The target is a bacterial serine aminopeptidase S33 domain-containing protein.

Target sequence: MSTQGNPFLHNPHLDGDAFFWPAGRTGILLSHGFTATTAEIRPLAEKLHEKGYTVAAPLLPGHGTSPEDLNRVRWQDWARCGQDTLDRLFETCERVLVGGESMGGLLALTLASQNPKVAGLLLYAPAIVLNMGPADLAKLYLGAPFVTQVPRASLDNGQSWQGYPGLPLKGAIELLAFGKATRAQLSKIHQPLLLFQGRFDTTVAPKAGDIILDGVASTVKTRYWMEKSHHTLTLDVELDEIADRTIEFIEQLLLH

Starting nanobody, numbered sequentially along the chain: EVQLQASGGGFVQPGGSLRLSCAASGYDVSRVAMGWFRQAPGKEREFVSAIRALSKGTTYYADSVKGRFTISRDNSKNTVYLQMNSLRAEDTATYYCAPVWFYDDDSVTPMYDYWGQGTQVTVSS

Structure prediction before any mutation:
Amino acid sequence: MSTQGNPFLHNPHLDGDAFFWPAGRTGILLSHGFTATTAEIRPLAEKLHEKGYTVAAPLLPGHGTSPEDLNRVRWQDWARCGQDTLDRLFETCERVLVGGESMGGLLALTLASQNPKVAGLLLYAPAIVLNMGPADLAKLYLGAPFVTQVPRASLDNGQSWQGYPGLPLKGAIELLAFGKATRAQLSKIHQPLLLFQGRFDTTVAPKAGDIILDGVASTVKTRYWMEKSHHTLTLDVELDEIADRTIEFIEQLLLH
Amino acid sequence: EVQLQASGGGFVQPGGSLRLSCAASGYDVSRVAMGWFRQAPGKEREFVSAIRALSKGTTYYADSVKGRFTISRDNSKNTVYLQMNSLRAEDTATYYCAPVWFYDDDSVTPMYDYWGQGTQVTVSS
């Protein structure tokens, strides 16, 4: 099923399908965020592929189809999809990094915790702790049995983001469960880690980065605050800098 | 194997100028962050300057050298430079170049414990 022309998606003209772009023997797994498709990480993936990295981006279960599909999946389905993609990268790459935006950052953390062979992590606004108060949580848990999805503020700063326009409630509960499961496994992560956070991010709590950096067992940890960016960093105004800092990190890791 | 060759040191009067070079082999200096460090006799090695990878090439300087030293990179020669102007006796040291690791926008450390020979700069009247 193609994401292009799908009426459930905002910006259905964009290509949000899974992709695998062969190049060199250093591979990068990039995962999109909750409700999104691969379209949100494709601009970053293109910059990385241009520099000679093999890049793979799965379309995660329940995404790019319908909000009802997203309400039927469990976070373990996302983890299995990520693991399958990682296994495929290792068939041709000697070094593989795992990365992702928002929920995709949780997937990167989970894969690294379960796969010591992973060389490093690339985290873009990882959704370990969402900016939700008690009232927001109550609405989510009380509404989910009765309401498929609710309206939400657009994450699209233009015509570049593809995903579900609303927030599927059961899927969102599953995202919270994924965050909790990921947080419980942070101490198993030893690999070098690169983390980006946006100063204007109102979706992920500011403390999310501190929780990750304090929780991982990694000795090499790098964090950048993107002073002009919101939640969807890979489609925001600082993408060129994010790509440069990502390439710098990968290349220095390869020297190490 | 990564190899870095620092050169261009020498004897110079206070207020004089020198340009240090750091030629790299085994990797592309445009893709990594590079830095200069120095060590005076009896002192700990200290950070002097760094330059970020790729086209943005943001530069960083220790407070003691700001306004006097300039780091630059020539990608066609795979070389990093340190232009040192208005030299002072306190700049006397062995100077070393290395790829560097950033922990954030403000925190930088050399990637290696081994530095090679370096190049001597002596500022004396």
């Amino acid at each position: 099923m193609s994401t292009q022309g799908n009426p459930f998606l905002h910006n259905p003209h964009l290509d949000g399908d899974a992709f695998f772009w062969p190049a060199g023997r250093t591979g990068i797994l990039l995962s999109h965020g909750f409700t999104a498709t691969t379209a949100e990480i494709r601009p970053l993936a293109e910059k990385l592929h241009e520099k000679g990295y093999t890049v793979a981006a799965p379309l995660l279960p329940g995404h790019g189809t319908s909000p009802e599909d997203l309400n039927r999946v469990r976070w373990q389905d996302w983890a299995r999809c990520g693991q399958d993609t990682l296994d495929r990268l290792f068939e041709t790459c000697e070094r593989v990094l795992v990365g992702g935006e928002s929920m995709g950052g949780l997937l990167a953390l989970t894969l690294a915790s379960q796969n010591p062979k992973v060389a490093g992590l690339l985290l873009y606004a990882p959704a370990i702790v969402l900016n939700m108060g008690p009232a927001d949580l109550a609405k989510l848990y009380l509404g989910a049995p009765f309401v498929t999805q609710v309206p939400r503020a657009s994450l699209d700063n233009g015509q570049s983001w593809q995903g579900y326009p609303g927030l599927p409630l059961k899927g969102a509960i599953e995202l919270l469960a994924f965050g909790k499961a990921t947080r419980a496994q942070l101490s198993k992560i030893h690999q070098p880690l690169l983390l980006f956070q946006g100063r204007f991010d109102t979706t992920v709590a500011p403390k999310a980065g501190d929780i990750i950096l304090d929780g991982v067992a990694s000795t090499v940890k790098t964090r950048y605050w993107m002073e002009k960016s919101h939640h969807t960093l890979t489609l925001d105004v600082e993408l060129d800098e994010i790509a440069d800092r990502t390439i710098e990190f990968i290349e220095q890791l390869l020297l190490h | 194997e990564v190899q870095l060759q620092a050169s261009g040191g020498g004897f110079v009067q206070p207020g004089g100028s020198l340009r240090l070079s750091c030629a790299a082999s085994g990797y592309d200096v445009s893709r990594v962050a590079m830095g200069w460090f120095r060590q005076a006799p009896g002192k700990e090695r200290e950070f002097v300057s760094a330059i970020r990878a790729l086209s943005k090439g943001t530069t960083y300087y220790a407070d003691s050298v700001k306004g006097r030293f300039t780091i630059s990179r020539d990608n066609s020669k795979n070389t990093v430079y340190l232009q040192m102007n208005s030299l002072r006796a306190e700049d006397t040291a062995t100077y070393y170049c290395a790829p560097v690791w950033f922990y954030d926008d403000d925190s930088v450390t050399p990637m290696y414990d081994y530095w090679g020979q370096g190049t001597q700069v002596t500022v004396s009247s």

All structures and binding outcomes here are in silico predictions, computed rather than measured.

The first variant carries R52D in CDR2. The binder's Arg52 forms a salt bridge with the target's Glu248, hydrogen-bonds to Tyr224, and lies against Tyr224 and Arg245. Predicted binding is greatly weakened relative to the incumbent, the best design so far and at this point the starting nanobody. The model cannot place the variant reliably. Aspartate is probably too short to reach Tyr224, and it offers Glu248 a like charge.

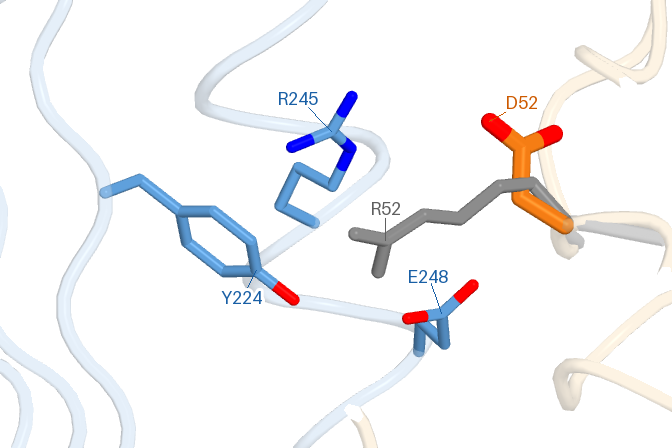
R52D, with the variant laid onto the earlier design's pose, shows the old side chain in gray, the new one in orange, and target Tyr224, Arg245 and Glu248 in blue. Only one of the repeated predictions is pictured each time, with dashes for its possible hydrogen bonds; a bond that most other predictions lack is treated as absent in the text.

R31K alters CDR1, where Arg31 makes a salt bridge with the target's Glu251 and a hydrogen bond to the backbone of Lys51, resting against both. The binder is predicted to be on par with the incumbent, which stays. Lys31 retains only the packing against Glu251, while the binder's Trp101 picks up His256. Arginine's particular bonds thus appear dispensable when the positive charge remains.

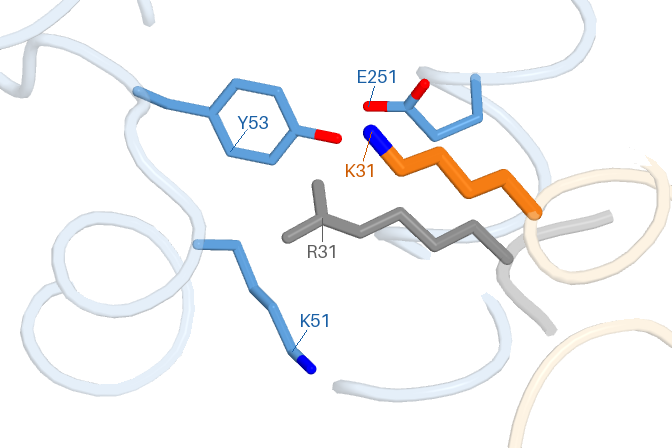
R31K is shown with target Lys51, Tyr53 and Glu251.

V32Y and D105E are made together. Val32 in CDR1 sits against the target's helical residues Glu251, Gln252 and Leu255, and Asp105 in CDR3 touches Tyr224 close to the like-charged Glu241. The pair is predicted to reduce affinity sharply, and no dependable binding geometry emerges. Tyrosine may crowd the helix, or glutamate may reach closer to Glu241, but the two effects cannot be separated.

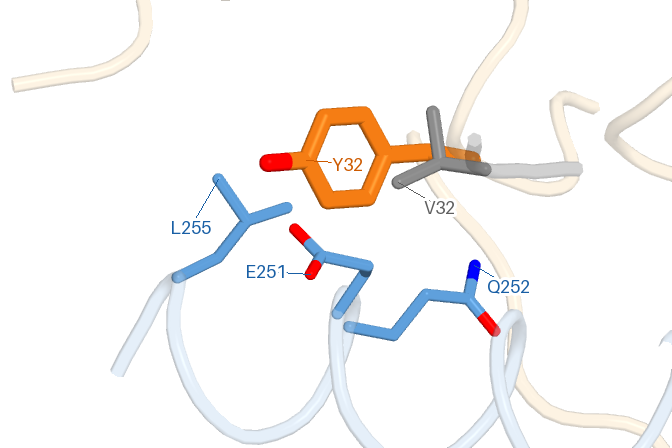
V32Y is shown with target Glu251, Gln252 and Leu255.

W101Y changes a CDR3 residue that nestles among the target's Val220, Phe249, Gln252 and Leu253. In the model, this variant binds far less tightly than the incumbent. Tyr101 reaches only Gln252, and the binder also loses its Ala33 hydrogen bond to Gln252 and its Asp105 contact with Tyr224. A new bond from the Ala53 backbone to Arg245 does not compensate. The largely hydrophobic hollow seems to need the broad indole ring.

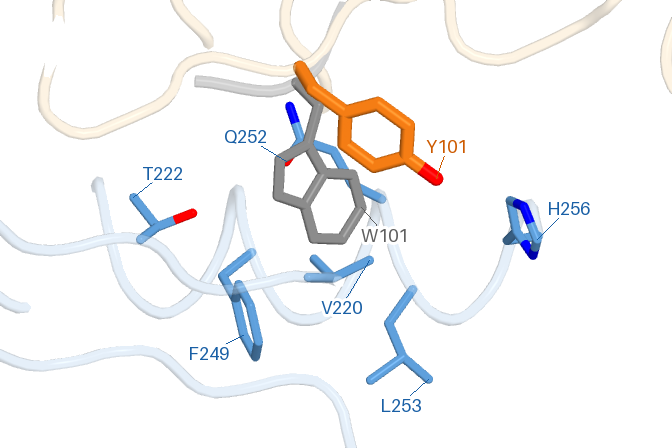
W101Y is shown with target Val220, Phe249, Gln252, Leu253 and His256.

R31E reverses the charge of the arginine lying between the target's Lys51 and Glu251. Computed affinity falls steeply relative to the incumbent. Glu31 pairs with Lys51 but sits near the like charge of Glu251. The binder's Asp104 gains a salt bridge to Arg223, while contacts made by Ala33, Tyr103 and Asp105 disappear. Since lysine is tolerated, charge compatibility with Glu251 probably matters more than pairing with Lys51.

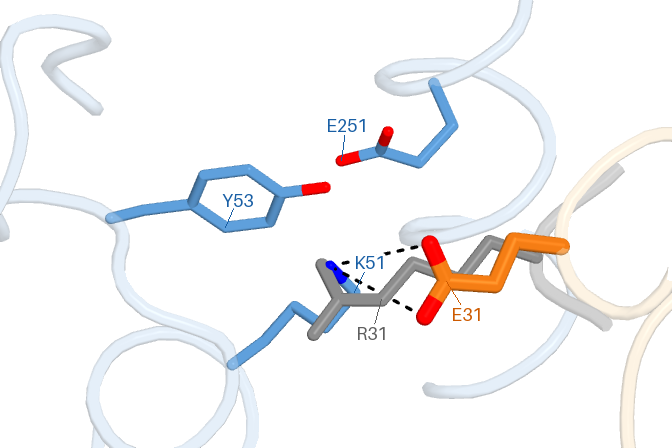
R31E is shown with target Lys51, Tyr53 and Glu251.

A33S adds a hydroxyl to a CDR1 alanine that touches the target's Glu248 and hydrogen-bonds through its backbone to Gln252. Predicted binding is much weaker than the incumbent's, and the complex is too uncertain to interpret. One possibility is that the hydroxyl is buried without a suitable partner.

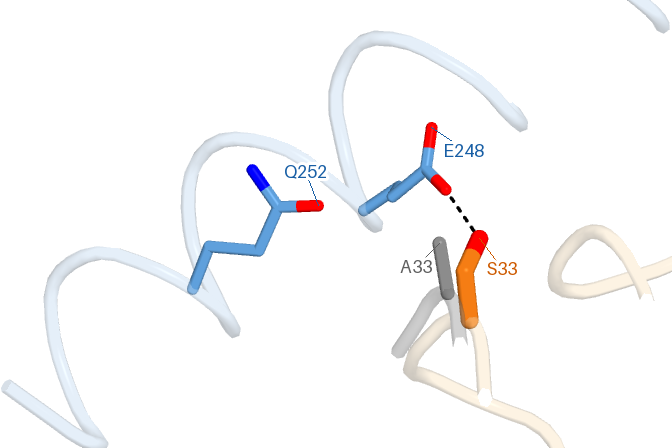
A33S is shown with target Glu248 and Gln252.

P99Q and F102L both fall in CDR3, where Pro99 rests on the target's Leu255 and the Phe102 backbone hydrogen-bonds to Thr222. The binder is predicted to be far looser than the incumbent, with no trustworthy placement on the target. Losing proline's rigidity, the aromatic ring, or both could unsettle the loop.

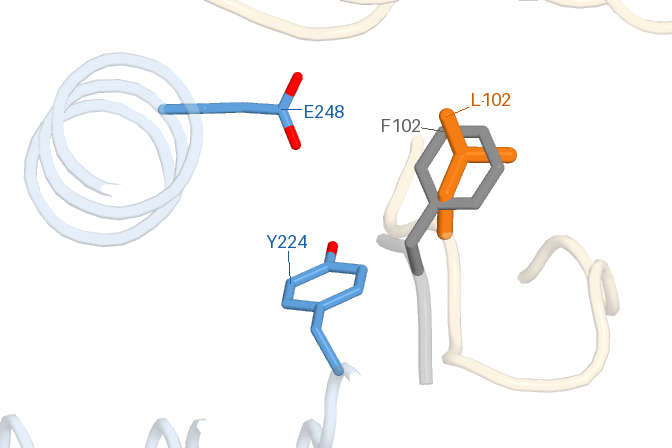
F102L, with the variant laid onto the earlier design's pose, is shown with target Tyr224 and Glu248.

Y103R replaces a CDR3 tyrosine whose backbone pairs with that of the target's strand residue Arg223. The swap is predicted to enhance affinity, and the variant becomes the incumbent. Arg103 hydrogen-bonds to the backbone of Thr219, and the binder's Ala53 gains a backbone bond to Arg245, while Arg31 lets go of Lys51. A long, flexible hydrogen-bond donor may suit the exposed backbone at the end of this strand.

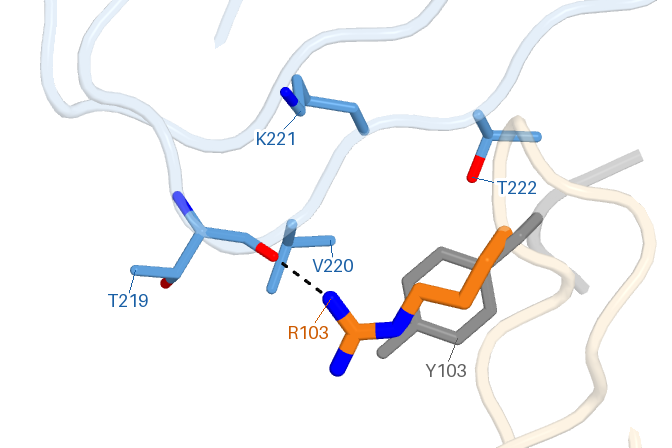
Y103R is shown with target Thr219, Val220, Lys221 and Thr222.

A33R, made on this new incumbent, places a long cationic side chain where alanine meets the target's Glu248 and Gln252. The variant is expected to bind much less tightly, and the model settles on no credible arrangement. Although Glu248 is a potential partner, the binder's Arg52 already engages it. Together with the serine result, this suggests that the site tolerates polar groups poorly.

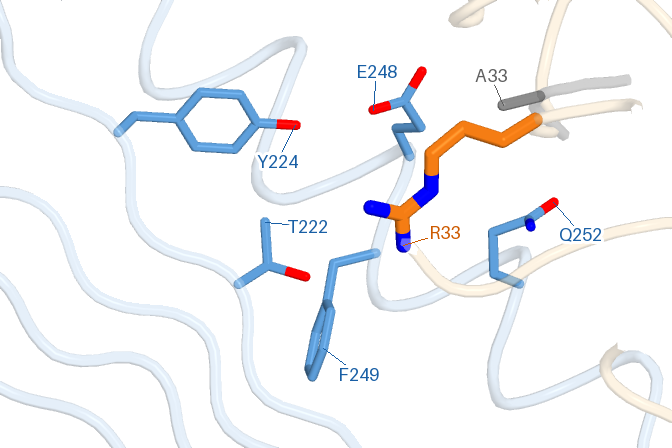
A33R is shown with target Thr222, Tyr224, Glu248, Phe249 and Gln252.

Y27F removes the hydroxyl from a CDR1 ring that leans on the target's Leu255. Modelled affinity increases relative to the incumbent, and the swap is carried forward alongside Y103R. Phe27 touches the same leucine, so the contacts do not explain the gain, although a less polar ring is a plausible match for that neighbor.

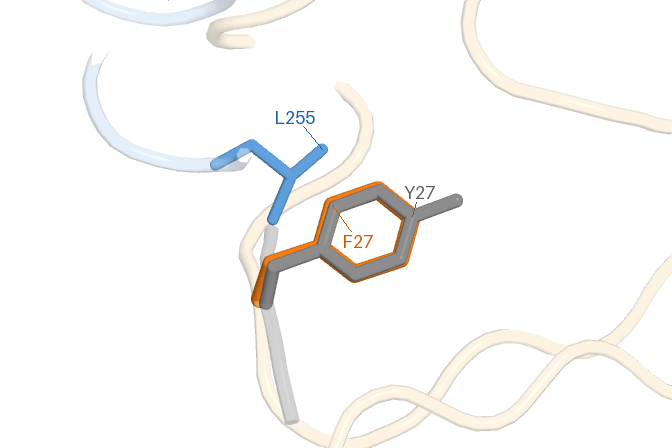
Y27F is shown with target Leu255.

The next variant combines P99E and D105A, at residues that lie against the target's Leu255 and Tyr224, respectively. Predicted binding is heavily weakened relative to the incumbent. Glu99 keeps Leu255 and hydrogen-bonds to His256, but Ala105 only grazes Arg223 and Tyr224. The binder's Trp101 also loses His256, and Met111 loses Leu255. Proline may hold these neighbors in place, but neither position is ever changed alone, so the cause remains open.

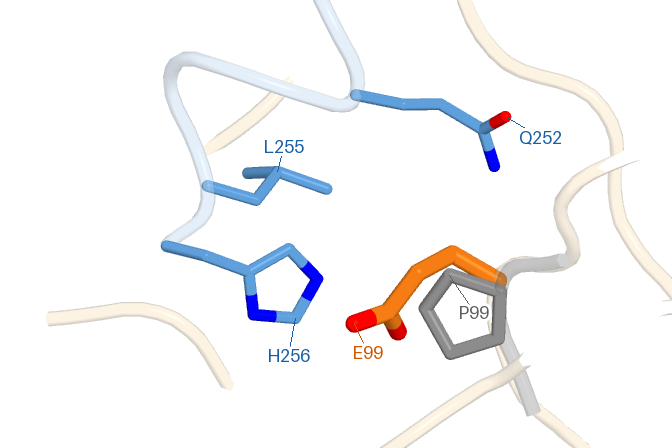
P99E is shown with target Gln252, Leu255 and His256.

F102W enlarges the aromatic residue whose backbone bonds to the target's Thr222. The binder is computed to be level with the incumbent, and the swap is not kept. Trp102 preserves the backbone bond and adds a hydrogen bond to Glu248. There appears to be room for the larger ring, though the extra bond brings no clear benefit.

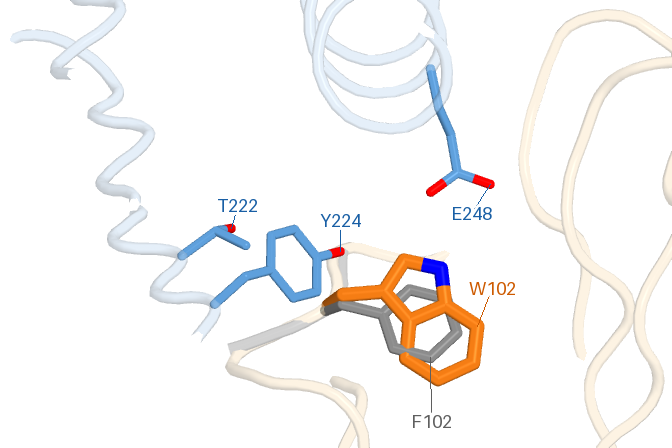
F102W is shown with target Thr222, Tyr224 and Glu248.

R103Y and Y112E are then paired in CDR3. In the current incumbent, Arg103 makes a backbone pairing with the target's Arg223, while Tyr112 has no consistent target contact. The combination is predicted to preserve affinity, leaving the incumbent in place. Tyr103 keeps the pairing, which needs no particular side chain, and Glu112 also lacks a steady partner. Either arginine's earlier advantage depends on context or Y112E offsets its loss.

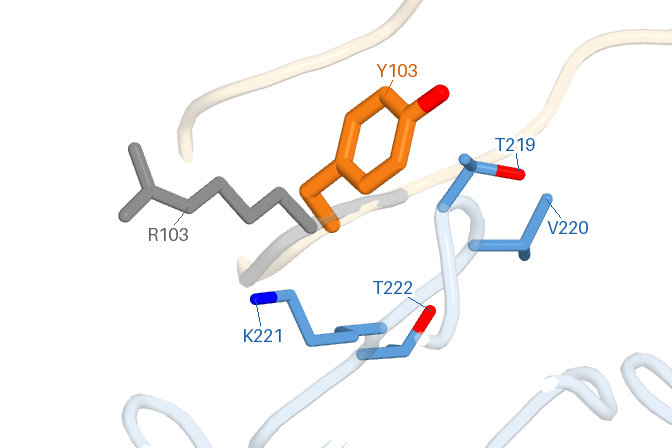
R103Y is shown with target Thr219, Val220, Lys221 and Thr222.

F102L now appears alone, replacing the phenylalanine whose backbone bonds to the target's Thr222. The modelled variant binds less tightly than the incumbent. Leu102 loses that bond and only brushes Thr222 and Tyr224. The binder's hydrogen bonds from Ala33 to Gln252 and from Arg103 to Arg223 also vanish, despite new contacts such as Ser55 with Asp244. Since phenylalanine and tryptophan both serve, an aromatic ring probably helps seat the loop against the strand.

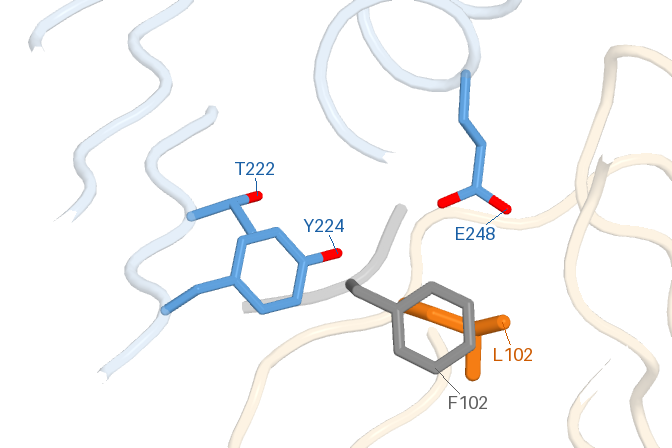
F102L is shown with target Thr222, Tyr224 and Glu248.

A33L is combined with F102W, enlarging both the alanine at the target's Glu248 and Gln252 and the phenylalanine at Thr222. Predicted affinity rises relative to the incumbent, and both swaps are retained. Leu33 keeps alanine's contacts, and Trp102 keeps its backbone bond while packing against Thr222 and Tyr224. The binder's Arg103 and Asp105 give up Arg223 and Tyr224, respectively. Because F102W alone is neutral, the gain points to leucine or to the two working together. Leucine is larger than serine, so polarity seems a better explanation than size for the earlier losses at position 33.

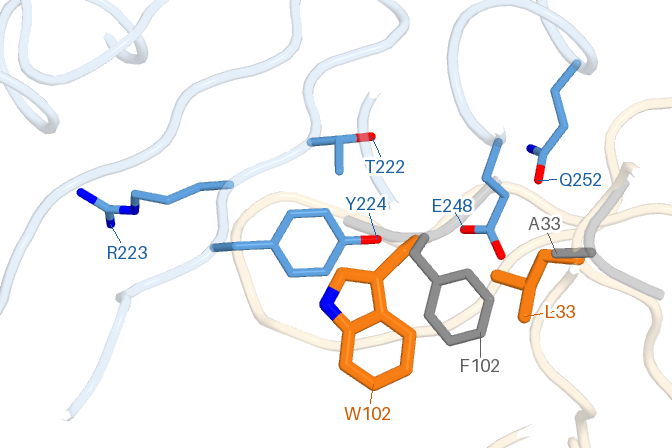
F102W and A33L are shown with target Thr222, Arg223, Tyr224, Glu248 and Gln252.

W101P replaces the tryptophan that now contacts the target's Val220, Phe249, Gln252, Leu253 and His256. Predicted binding is drastically weakened relative to the incumbent. Pro101 makes only a glancing contact with Gln252, and the binder's Met111 leaves Gln252 and Leu255. As with tyrosine, the likely cost is an unfilled hollow, here perhaps compounded by a constrained backbone.

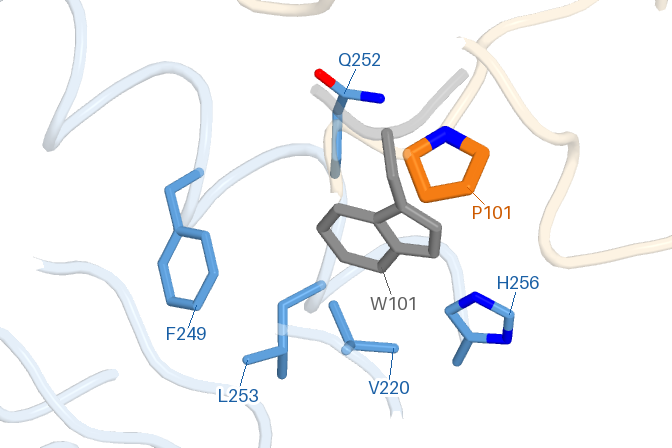
W101P is shown with target Val220, Phe249, Gln252, Leu253 and His256.

The best design overall carries Y27F, A33L, F102W and Y103R. It has a confidently modelled interface and is predicted to bind far better than the starting nanobody.

Final sequence: EVQLQASGGGFVQPGGSLRLSCAASGFDVSRVLMGWFRQAPGKEREFVSAIRALSKGTTYYADSVKGRFTISRDNSKNTVYLQMNSLRAEDTATYYCAPVWWRDDDSVTPMYDYWGQGTQVTVSS

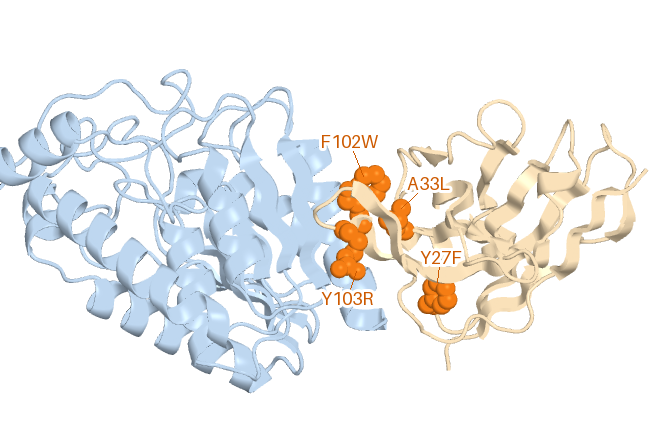
The whole final complex is shown with the target in pale blue, the binder in pale orange, and the side chains that differ from the start as orange spheres.

Against this target, the predictions favor a binder that spans the helix from Asp244 to Leu255 and the strand from Val220 to Tyr224. The clearest preferences are tryptophan at binder position 101, filling the hollow around the target's Phe249 and Leu253, and arginine at 52, engaging Glu248 and Tyr224. Position 102 favors an aromatic residue with its backbone bonded to Thr222. Position 33 favors a nonpolar side chain, with leucine doing best alongside Trp102. Phenylalanine suits position 27 beside Leu255, and either arginine or lysine suits 31 beside Glu251. Arginine at 103 is a less certain preference, since it has no steady contact in the final model.

The predictions disfavor acidic residues at binder positions 31 and 52, serine or arginine at 33, smaller side chains at 101, and leucine at 102. Val32, Pro99 and Asp105 are prudently kept, although the evidence for them comes only from paired swaps. Throughout, a new hydrogen bond or salt bridge appears to be poor compensation for disturbing the central packing.